# Minibinder design against a Sporolactobacillus NUDIX domain-containing protein

Target sequence: MADYIKSIRKFVGHTPIILNTATGIVMDHGKLLLQERAGGGWCLPGGYLEYGESYSEACKRELLEDTGFNVKVVRPLGVFDKYFMEYANGDKLQNIGMLFWLNQLVDVCSVNKPRKLGGSNTLI

Starting binder: RRRVIFADFEPDGDRLVARIQTRDGESVEIPLDELFFNVIDFASPDADADDRRLDESARRAAEAFRAAIREIAALLER

Co-folded model of the target and the binder:
């Protein structure tokens, strides 16, 4: 996560801000890709857009950074844009989120390895 | 740094739940719509994540998310 949010809060304090997220659904063999949160618990992979990113660019970057997977966008699944959060410290935000269906990109060199690793079960 | 897994998910009434084995060997079940909202908890890194509040419109987003997961799962079964 870039420091954009921390930087903007230095200037605006607890004033409501509008943030953008991109979140991805990757499935393999009927299983859903999840990541462990730093503070405990589990979440879908994704995160906030950085300045200069499209939703798809942010989603791909977050997937690579947090899970190690390279992905391609199959299609957007929806924009979710009227939900609001207030944290105990008084921070307020409105979140605009894009949800994507993603596929793992299979390394061409991995054709010589069992495809079950990394979520593929196709034999060649 | 953080663990990633491919988790099973199953119907539970009108909901879908993920089953996750913790590092202690225990199993937890989490509704899939809660997994979506856990991502947005990162917007206030200085705040306790347990103190967030979600507006009613967030529940509608969770329903749409759950429907999308069912659609994708059905397509992949073919």
């Amino acid at each position: 996560m870039a420091d954009y949010i921390k930087s903007i809060r230095k200037f605006v304090g607890h004033t409501p801000i509008i943030l953008n997220t991109a979140t991805g659904i990757v499935m393999d063999h009927g299983k859903l890709l999840l990541q462990e949160r730093a503070g405990g618990g589990w979440c879908l992979p994704g995160g906030y857009l950085e300045y200069g990113e499209s939703y798809s660019e942010a989603c791909k970057r977050e997937l690579l950074e947090d899970t190690g997977f390279n992905v391609k966008v199959v299609r957007p699944l929806g924009v979710f844009d009227k939900y609001f959060m207030e944290y105990a410290n008084g921070d307020k935000l409105q979140n605009i989120g894009m949800l994507f269906w993603l596929n793992q990109l299979v390394d061409v060199c991995s054709v010589n390895k069992p495809r079950k690793l990394g979520g593929s079960n196709t034999l060649i | 740094r953080r663990r990633v897994i491919f988790a099973d998910f199953e119907p539970d009434g009108d909901r879908l739940v993920a089953r996750i084995q913790t590092r202690d060997g225990e199993s937890v079940e989490i509704p899939l719509d809660e997994l979506f909202f856990n991502v947005i908890d990162f917007a206030s890194p200085d705040a306790d994540a347990d103190d967030r509040r979600l507006d009613e419109s967030a529940r509608r987003a969770a329903e749409a998310f759950r429907a999308a997961i069912r659609e994708i799962a059905a397509l992949l079964e073919r």

No affinity measurements underlie this account; the structures and binding outcomes are all predictions.

## The binder's first strand and long loop

The first design made the binder swaps R3Y/D55V. Arg3 had shared a backbone hydrogen bond with target Glu36, and Asp55, in the long loop, had rested against target Phe84. Predicted binding was weaker than for the starting binder, which was kept. Tyr3 preserved the backbone bond and reached target Asn121 and Thr122, but Val55 lost its contact. Either swap could have been responsible.

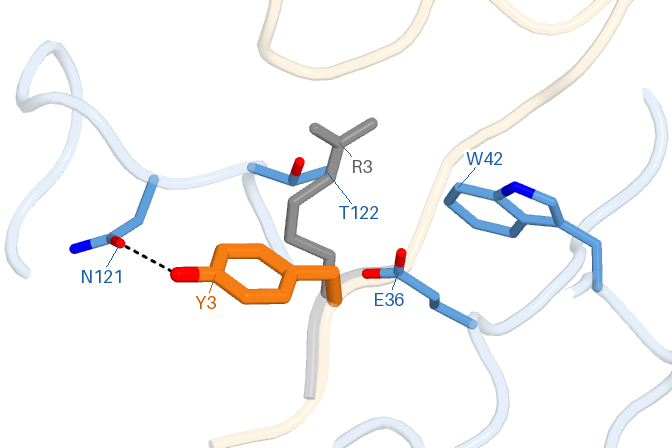
R3Y, with the old side chain in gray, the new one in orange, and target Glu36, Trp42, Asn121 and Thr122 in blue. In every panel, a dashed line is a polar contact in that particular model; the discussion ignores those that don't recur across predictions.

R53H changed a loop arginine that held target Glu86 through both a backbone hydrogen bond and a salt bridge. The prediction was about level, and the swap was not adopted. His53 retained only the backbone bond, suggesting that the salt bridge had contributed little.

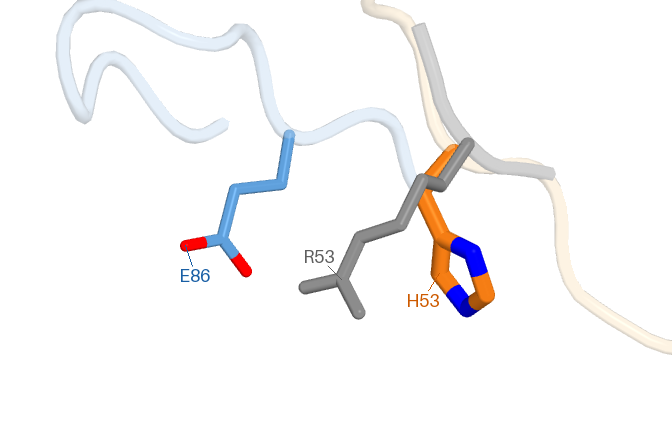
R53H beside target Glu86.

In F42Y/R52A, loop residue Phe42 had only grazed target Arg37 and Tyr48, while binder Arg52 had lain against target Met85 and Tyr87. Predicted binding hardly changed, so the starting binder stayed. Tyr42 settled among target Ile5, Leu19, Tyr48, Tyr87 and Leu93 and hydrogen-bonded to target Arg9 and Asp91, while Ala52 kept only target Met85. Gains and losses may have cancelled.

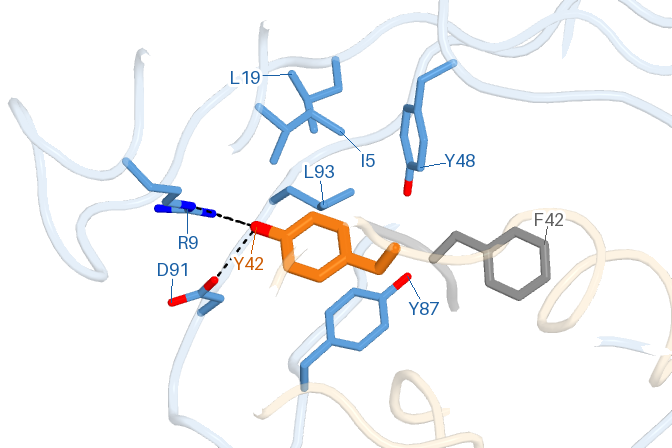
F42Y with target Ile5, Arg9, Leu19, Tyr48, Tyr87, Asp91 and Leu93.

F6T/S44F/A49E came next. Phe6, on the first strand, had nestled among target Val26, Asp28, Lys31, Leu33 and Phe69. Binder Ser44 had touched target Tyr87 and hydrogen-bonded to target Asp91, and binder Ala49 had skimmed target Arg37. The design came out far behind in the prediction. It could not be placed reliably on the target, leaving its contacts unknown. Removing an aromatic ring from a largely hydrophobic patch was a plausible cause, though F6T was never tried alone.

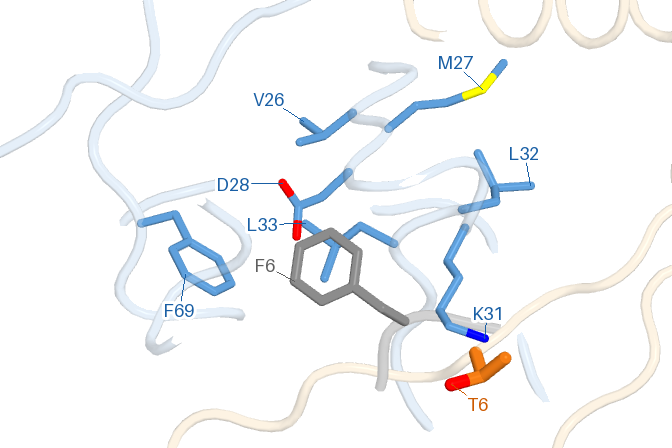
F6T laid onto the earlier design's pose, near target Val26, Asp28, Lys31, Leu33 and Phe69.

## The binder's third strand and helices

T22S removed a methyl group from a third-strand residue that had no lasting contact with the target. Predicted binding was stronger, and this became the best design so far. Ser22 also stayed clear of the target. Binder Arg3 gained a hydrogen bond from its backbone to target Glu36, and binder Val4 left target Gln35, but these small changes did not clearly explain the gain.

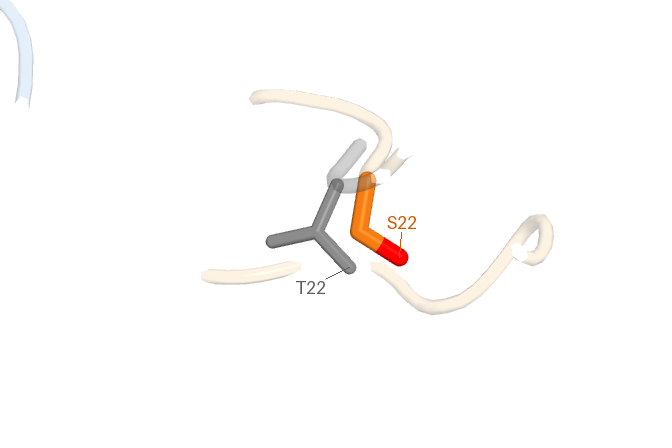
T22S, with no target residue close enough to be drawn.

Building on T22S, S44P/L76D replaced the loop serine that touched target Tyr87 and hydrogen-bonded to target Asp91, along with a second-helix leucine resting on target Met27. The modelled interface deteriorated. Pro44 lost the serine's contacts, while Asp76 stayed by target Met27 and bonded to the backbone of target Gly30. The cost may have come from the missing hydroxyl, a stiffer loop or a charge beside methionine.

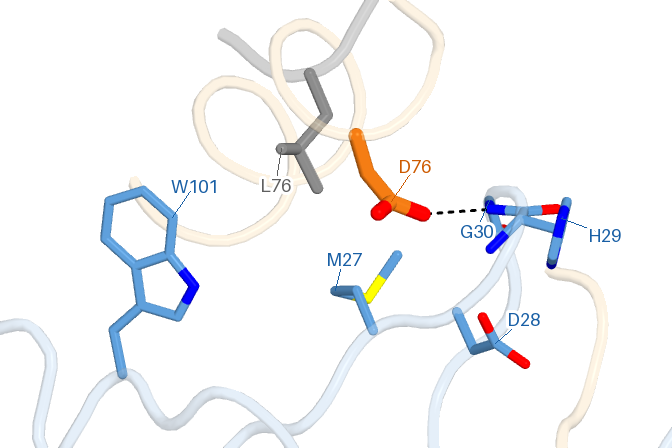
L76D with target Met27, Gly30 and Trp101.

N38D/E71L altered both helices. Binder Asn38 had touched target Arg37 and Cys43 and hydrogen-bonded to the backbone of target Trp42; binder Glu71 had formed a salt bridge with target Arg75. The pair was computed to be highly unfavorable. Asp38 exchanged its hydrogen bond for a salt bridge to target Arg37, Leu71 disengaged, and binder Leu35 lost its backbone bond to target Leu44. The new charge pair apparently could not offset these losses.

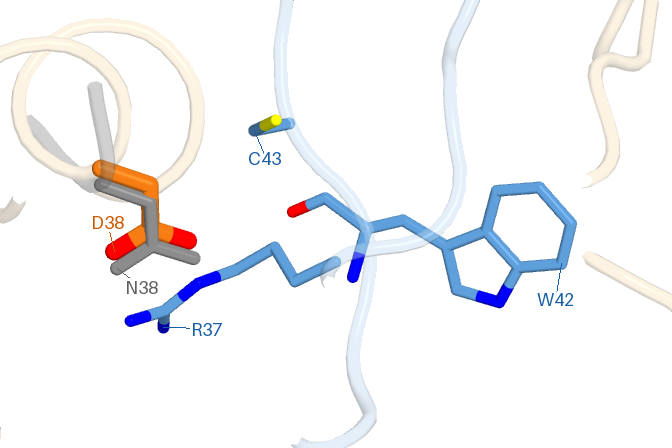
N38D beside target Arg37, Trp42 and Cys43.

L35A/F37L/V39A shortened side chains in and just after the first helix. Leu35 had contacted target Leu34, Trp42 and Cys43 and shared a backbone bond with target Leu44. Binder Phe37 had touched target Tyr83, and binder Val39 had touched target Leu44. This design was predicted to bind more tightly, and all three swaps were carried forward. Ala35 let go of the target, Leu37 kept target Tyr83, and Ala39 met target Arg37. The binder also repositioned, its Phe36 now reaching target Leu34. Less bulk may have allowed a better fit, though no single swap could be credited.

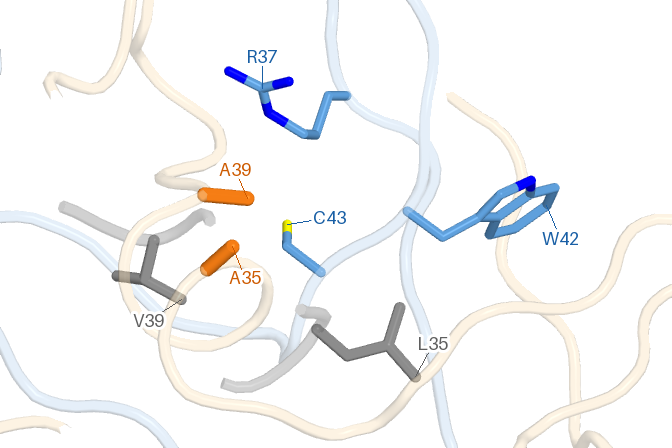
V39A and L35A with target Arg37, Trp42 and Cys43, the old binder laid onto the new pose.

## The binder's N-terminus and the patch at target Tyr83

R1L replaced the binder's first residue, which had no persistent partner on the target. Predicted binding was much weaker. Leu1 found no partner either, while distant contacts disappeared, including a hydrogen bond from binder Asn38 to the backbone of target Phe84. Nothing at the swapped position explained so large a drop.

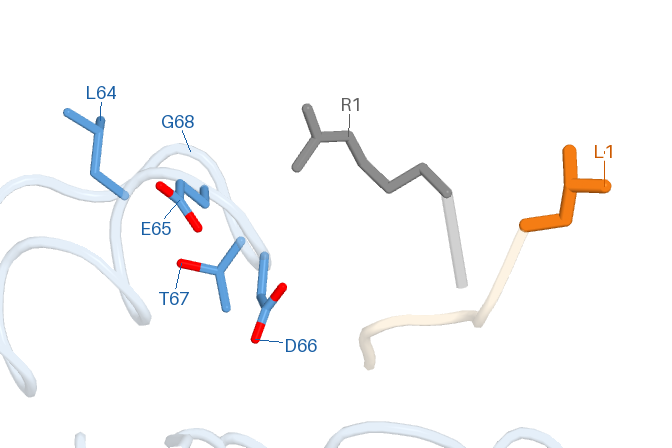
R1L with the target stretch from Leu64 to Gly68.

R3Y/R53E replaced two arginines. Binder Arg3 by now held target Glu36 through a salt bridge as well as the backbone bond, and binder Arg53 leaned on target Phe84. In the prediction, the design fell well behind the best design so far. The binder moved, Tyr3 kept only the backbone bond, and Glu53 lost contact. Reduced positive charge may have mattered, but neither design containing R3Y isolated that swap.

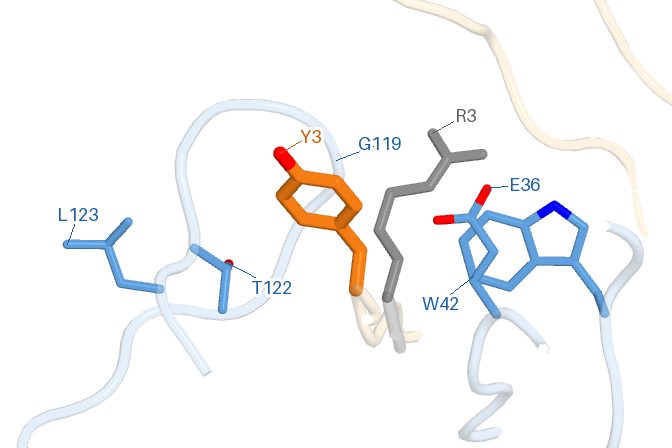
R3Y with target Glu36, Trp42, Gly119, Thr122 and Leu123.

L37Y/A62L enlarged a residue on each helix near target Tyr83, which binder Leu37 touched and binder Ala62 only brushed. The swaps were computed to be unfavorable. Tyr37 stayed against that tyrosine and Leu62 made no stable contact. The binder changed position, and its Phe36 lost target Leu34 and Cys43, so the added bulk may have disturbed the seating of the first helix.

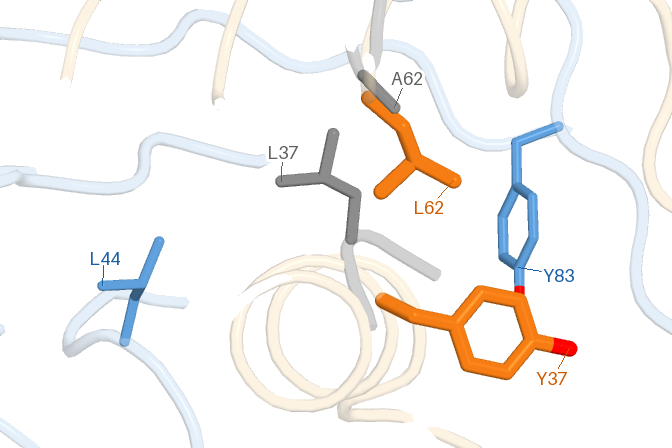
L37Y and A62L with target Leu44 and Tyr83.

## Around target Trp42

In I20A/P45E, third-strand Ile20 had rested on target Trp42, and loop residue Pro45 had just reached target Gly39. The modelled interface improved, making this the best design so far. Ala20 still touched the tryptophan, and Glu45 met target Ala38. Binder Asp50 gained a backbone bond with target Phe84, and binder Ile40 reached target Thr21. Removing proline may have freed the loop to lie along the target, although I20A could also have contributed.

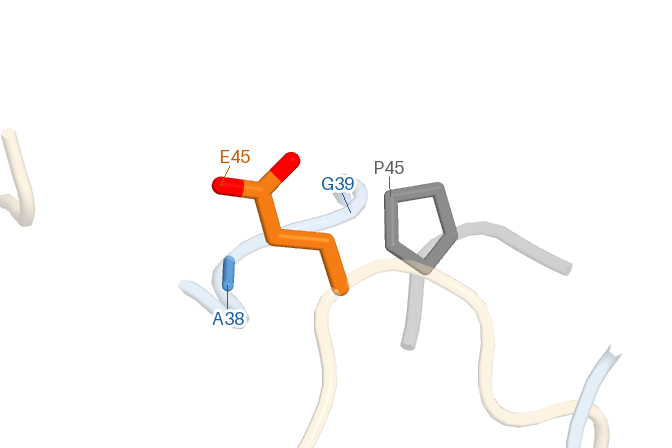
P45E beside target Ala38 and Gly39.

F36G removed the first-helix ring that lay against target Leu34, Trp42, Cys43 and Leu44. The design was predicted to bind far more weakly. Gly36 held none of those contacts, the binder shifted, and its Ala20 came off target Trp42. The ring probably served as a hydrophobic anchor, and glycine may also have loosened the helix.

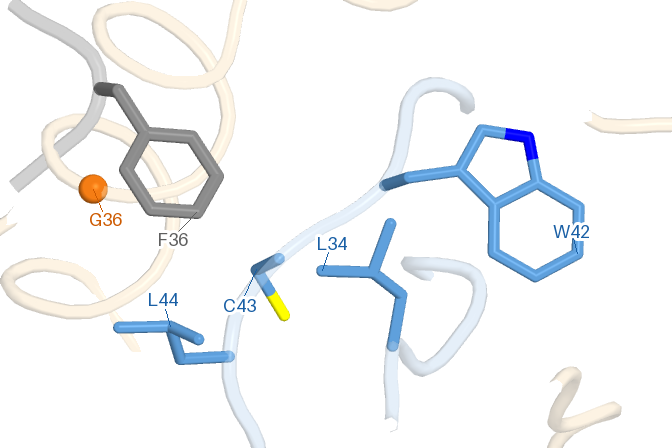
F36G with target Leu34, Trp42, Cys43 and Leu44.

V28E put a charge on the binder's fourth strand, where valine had not consistently touched the target. It came out behind in the prediction. Glu28 hydrogen-bonded to target Trp42, but binder Ala39, Ile40 and Glu45 lost interactions with target Arg37, Asn95 and Ala38, respectively. The new bond may not have repaid the cost of drawing a carboxylate partly out of water.

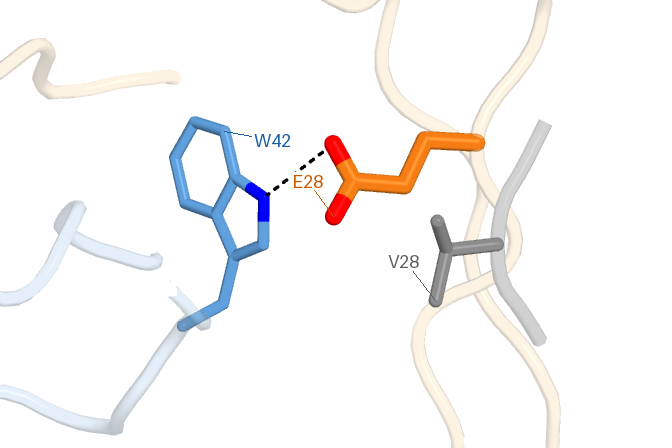
V28E beside target Trp42.

I5F/D46F introduced two aromatic rings. Binder Ile5 had paired its backbone with target Leu34 and touched target Trp42, while binder Asp46 had lain against target Ala88, sharing a backbone bond. The modelled interface deteriorated sharply. Phe5 preserved the isoleucine's contacts, but Phe46 came away from the target, and binder Ala7 and Phe36 both lost target Leu34. Either crowding near the tryptophan or the broken loop pairing could have been the cause.

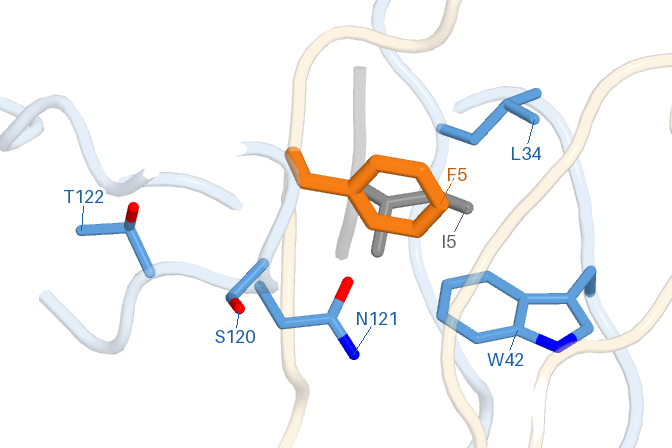
I5F with target Leu34, Trp42, Ser120, Asn121 and Thr122.

## The binder's long loop and second helix

D41L replaced a loop aspartate lying against target Arg37. Predicted binding weakened. Leu41 instead contacted target Tyr83 and Met85, and the binder sat differently. An acidic side chain probably suited the arginine, whereas leucine may have drawn the loop toward more hydrophobic neighbors.

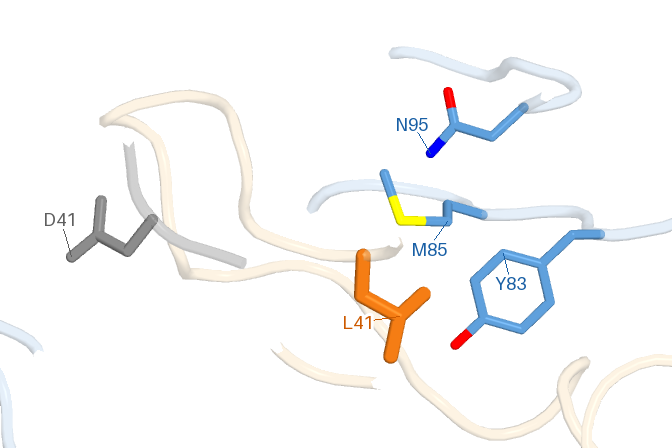
D41L with target Tyr83, Met85 and Asn95, the old binder laid onto the new pose.

A47V enlarged an alanine that sat against target Tyr87, in a short strand within the long loop. The swap was computed to be strongly unfavorable. Val47 failed to hold that contact, and the binder was displaced. The branched side chain may have been too bulky for such a close approach.

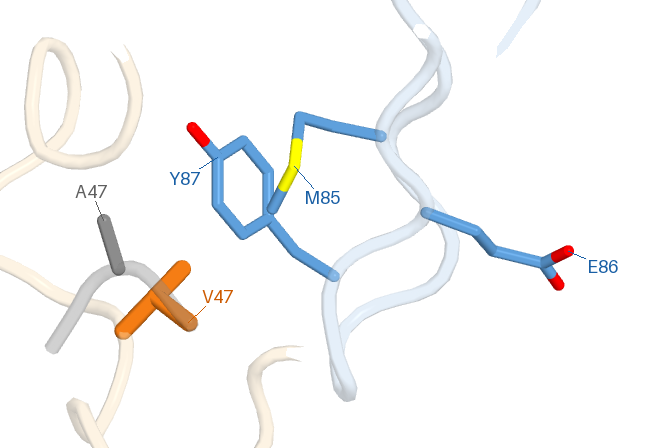
A47V with target Met85, Glu86 and Tyr87.

F42L changed the loop phenylalanine, which by this stage lay across target Gly46, Gly47 and Tyr48. The design came out far behind in the prediction. Leu42 reached only the tyrosine, suggesting that a flat ring covered the glycine backbone better. As in the preceding three designs, binder Ala7 and Phe36 lost target Leu34 and binder Phe9 lost target Lys31, so the effects extended beyond the loop.

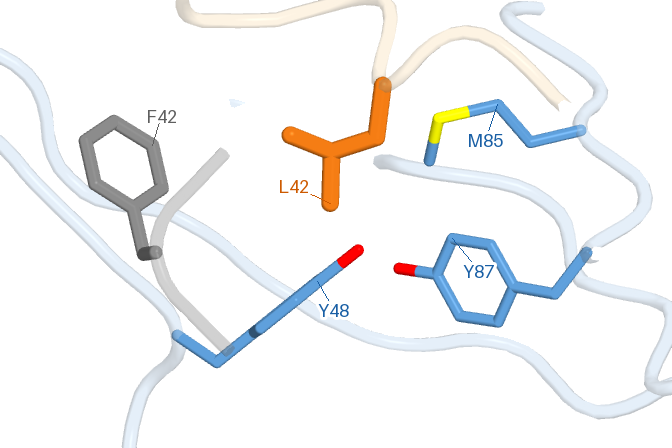
F42L with target Tyr48, Met85 and Tyr87, the old binder laid onto the new pose.

S57H/I69V changed second-helix residues that made only glancing contacts: Ser57 with target Asp81 and Lys82, and Ile69 with target Ile25, Met27 and Leu32. Predicted binding was essentially unchanged, and the swaps were not kept. His57 hydrogen-bonded to target Asp81 and touched target Lys82, while Val69 met target Ile25. Losses elsewhere, including binder Ala68 leaving target Leu77, may have balanced these gains.

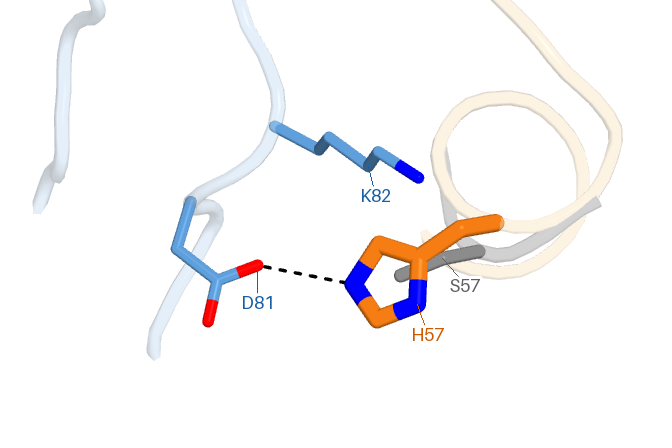
S57H beside target Asp81 and Lys82.

## The interface as a whole

The best design overall carried I20A/T22S/L35A/F37L/V39A/P45E. Its predicted binding was much stronger than the starting binder's, and its interface was modelled with confidence.

Final binder: RRRVIFADFEPDGDRLVARAQSRDGESVEIPLDEAFLNAIDFASEDADADDRRLDESARRAAEAFRAAIREIAALLER

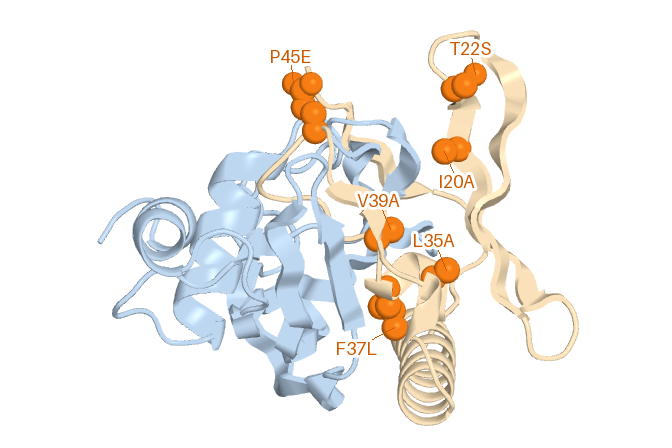
The final complex, with the target in pale blue, the binder in pale orange and the side chains that differ from the start as orange spheres.

The predictions favored a binder that paired its backbone with two stretches of the target. Binder Arg3, Ile5 and Ala7 bonded to target Glu36, Leu34 and Leu32, while binder Asp46, Asp48 and Asp50 bonded to target Ala88, Glu86 and Phe84.

Single swaps gave the clearest evidence on side chains. The predictions favored an aromatic ring at binder position 36, against target Leu34 and Trp42, and another at position 42, over target Gly46 to Tyr48. They also preferred a small alanine at position 47 beside target Tyr87 and aspartate at position 41 beside target Arg37. Binder Arg1 and Ser22 were preferred for reasons the contacts did not reveal.

Support was less direct for the ring of binder Phe6 and the salt bridges from binder Arg3 and Glu71, all changed only in combination. Hydrophobic binder residues Phe65, Ile72, Leu75 and Leu76 covered target Ile25, Met27 and Trp101, but none was tested alone. Smaller side chains at binder positions 35, 37 and 39 were favored as a group, as was Ala20 together with Glu45.

The predictions argued against shrinking the aromatic anchors, adding bulk at binder position 47, and placing glutamate at 28 or leucine at 1 or 41. A new hydrogen bond or salt bridge was no guarantee of stronger predicted binding when established contacts were lost along with it.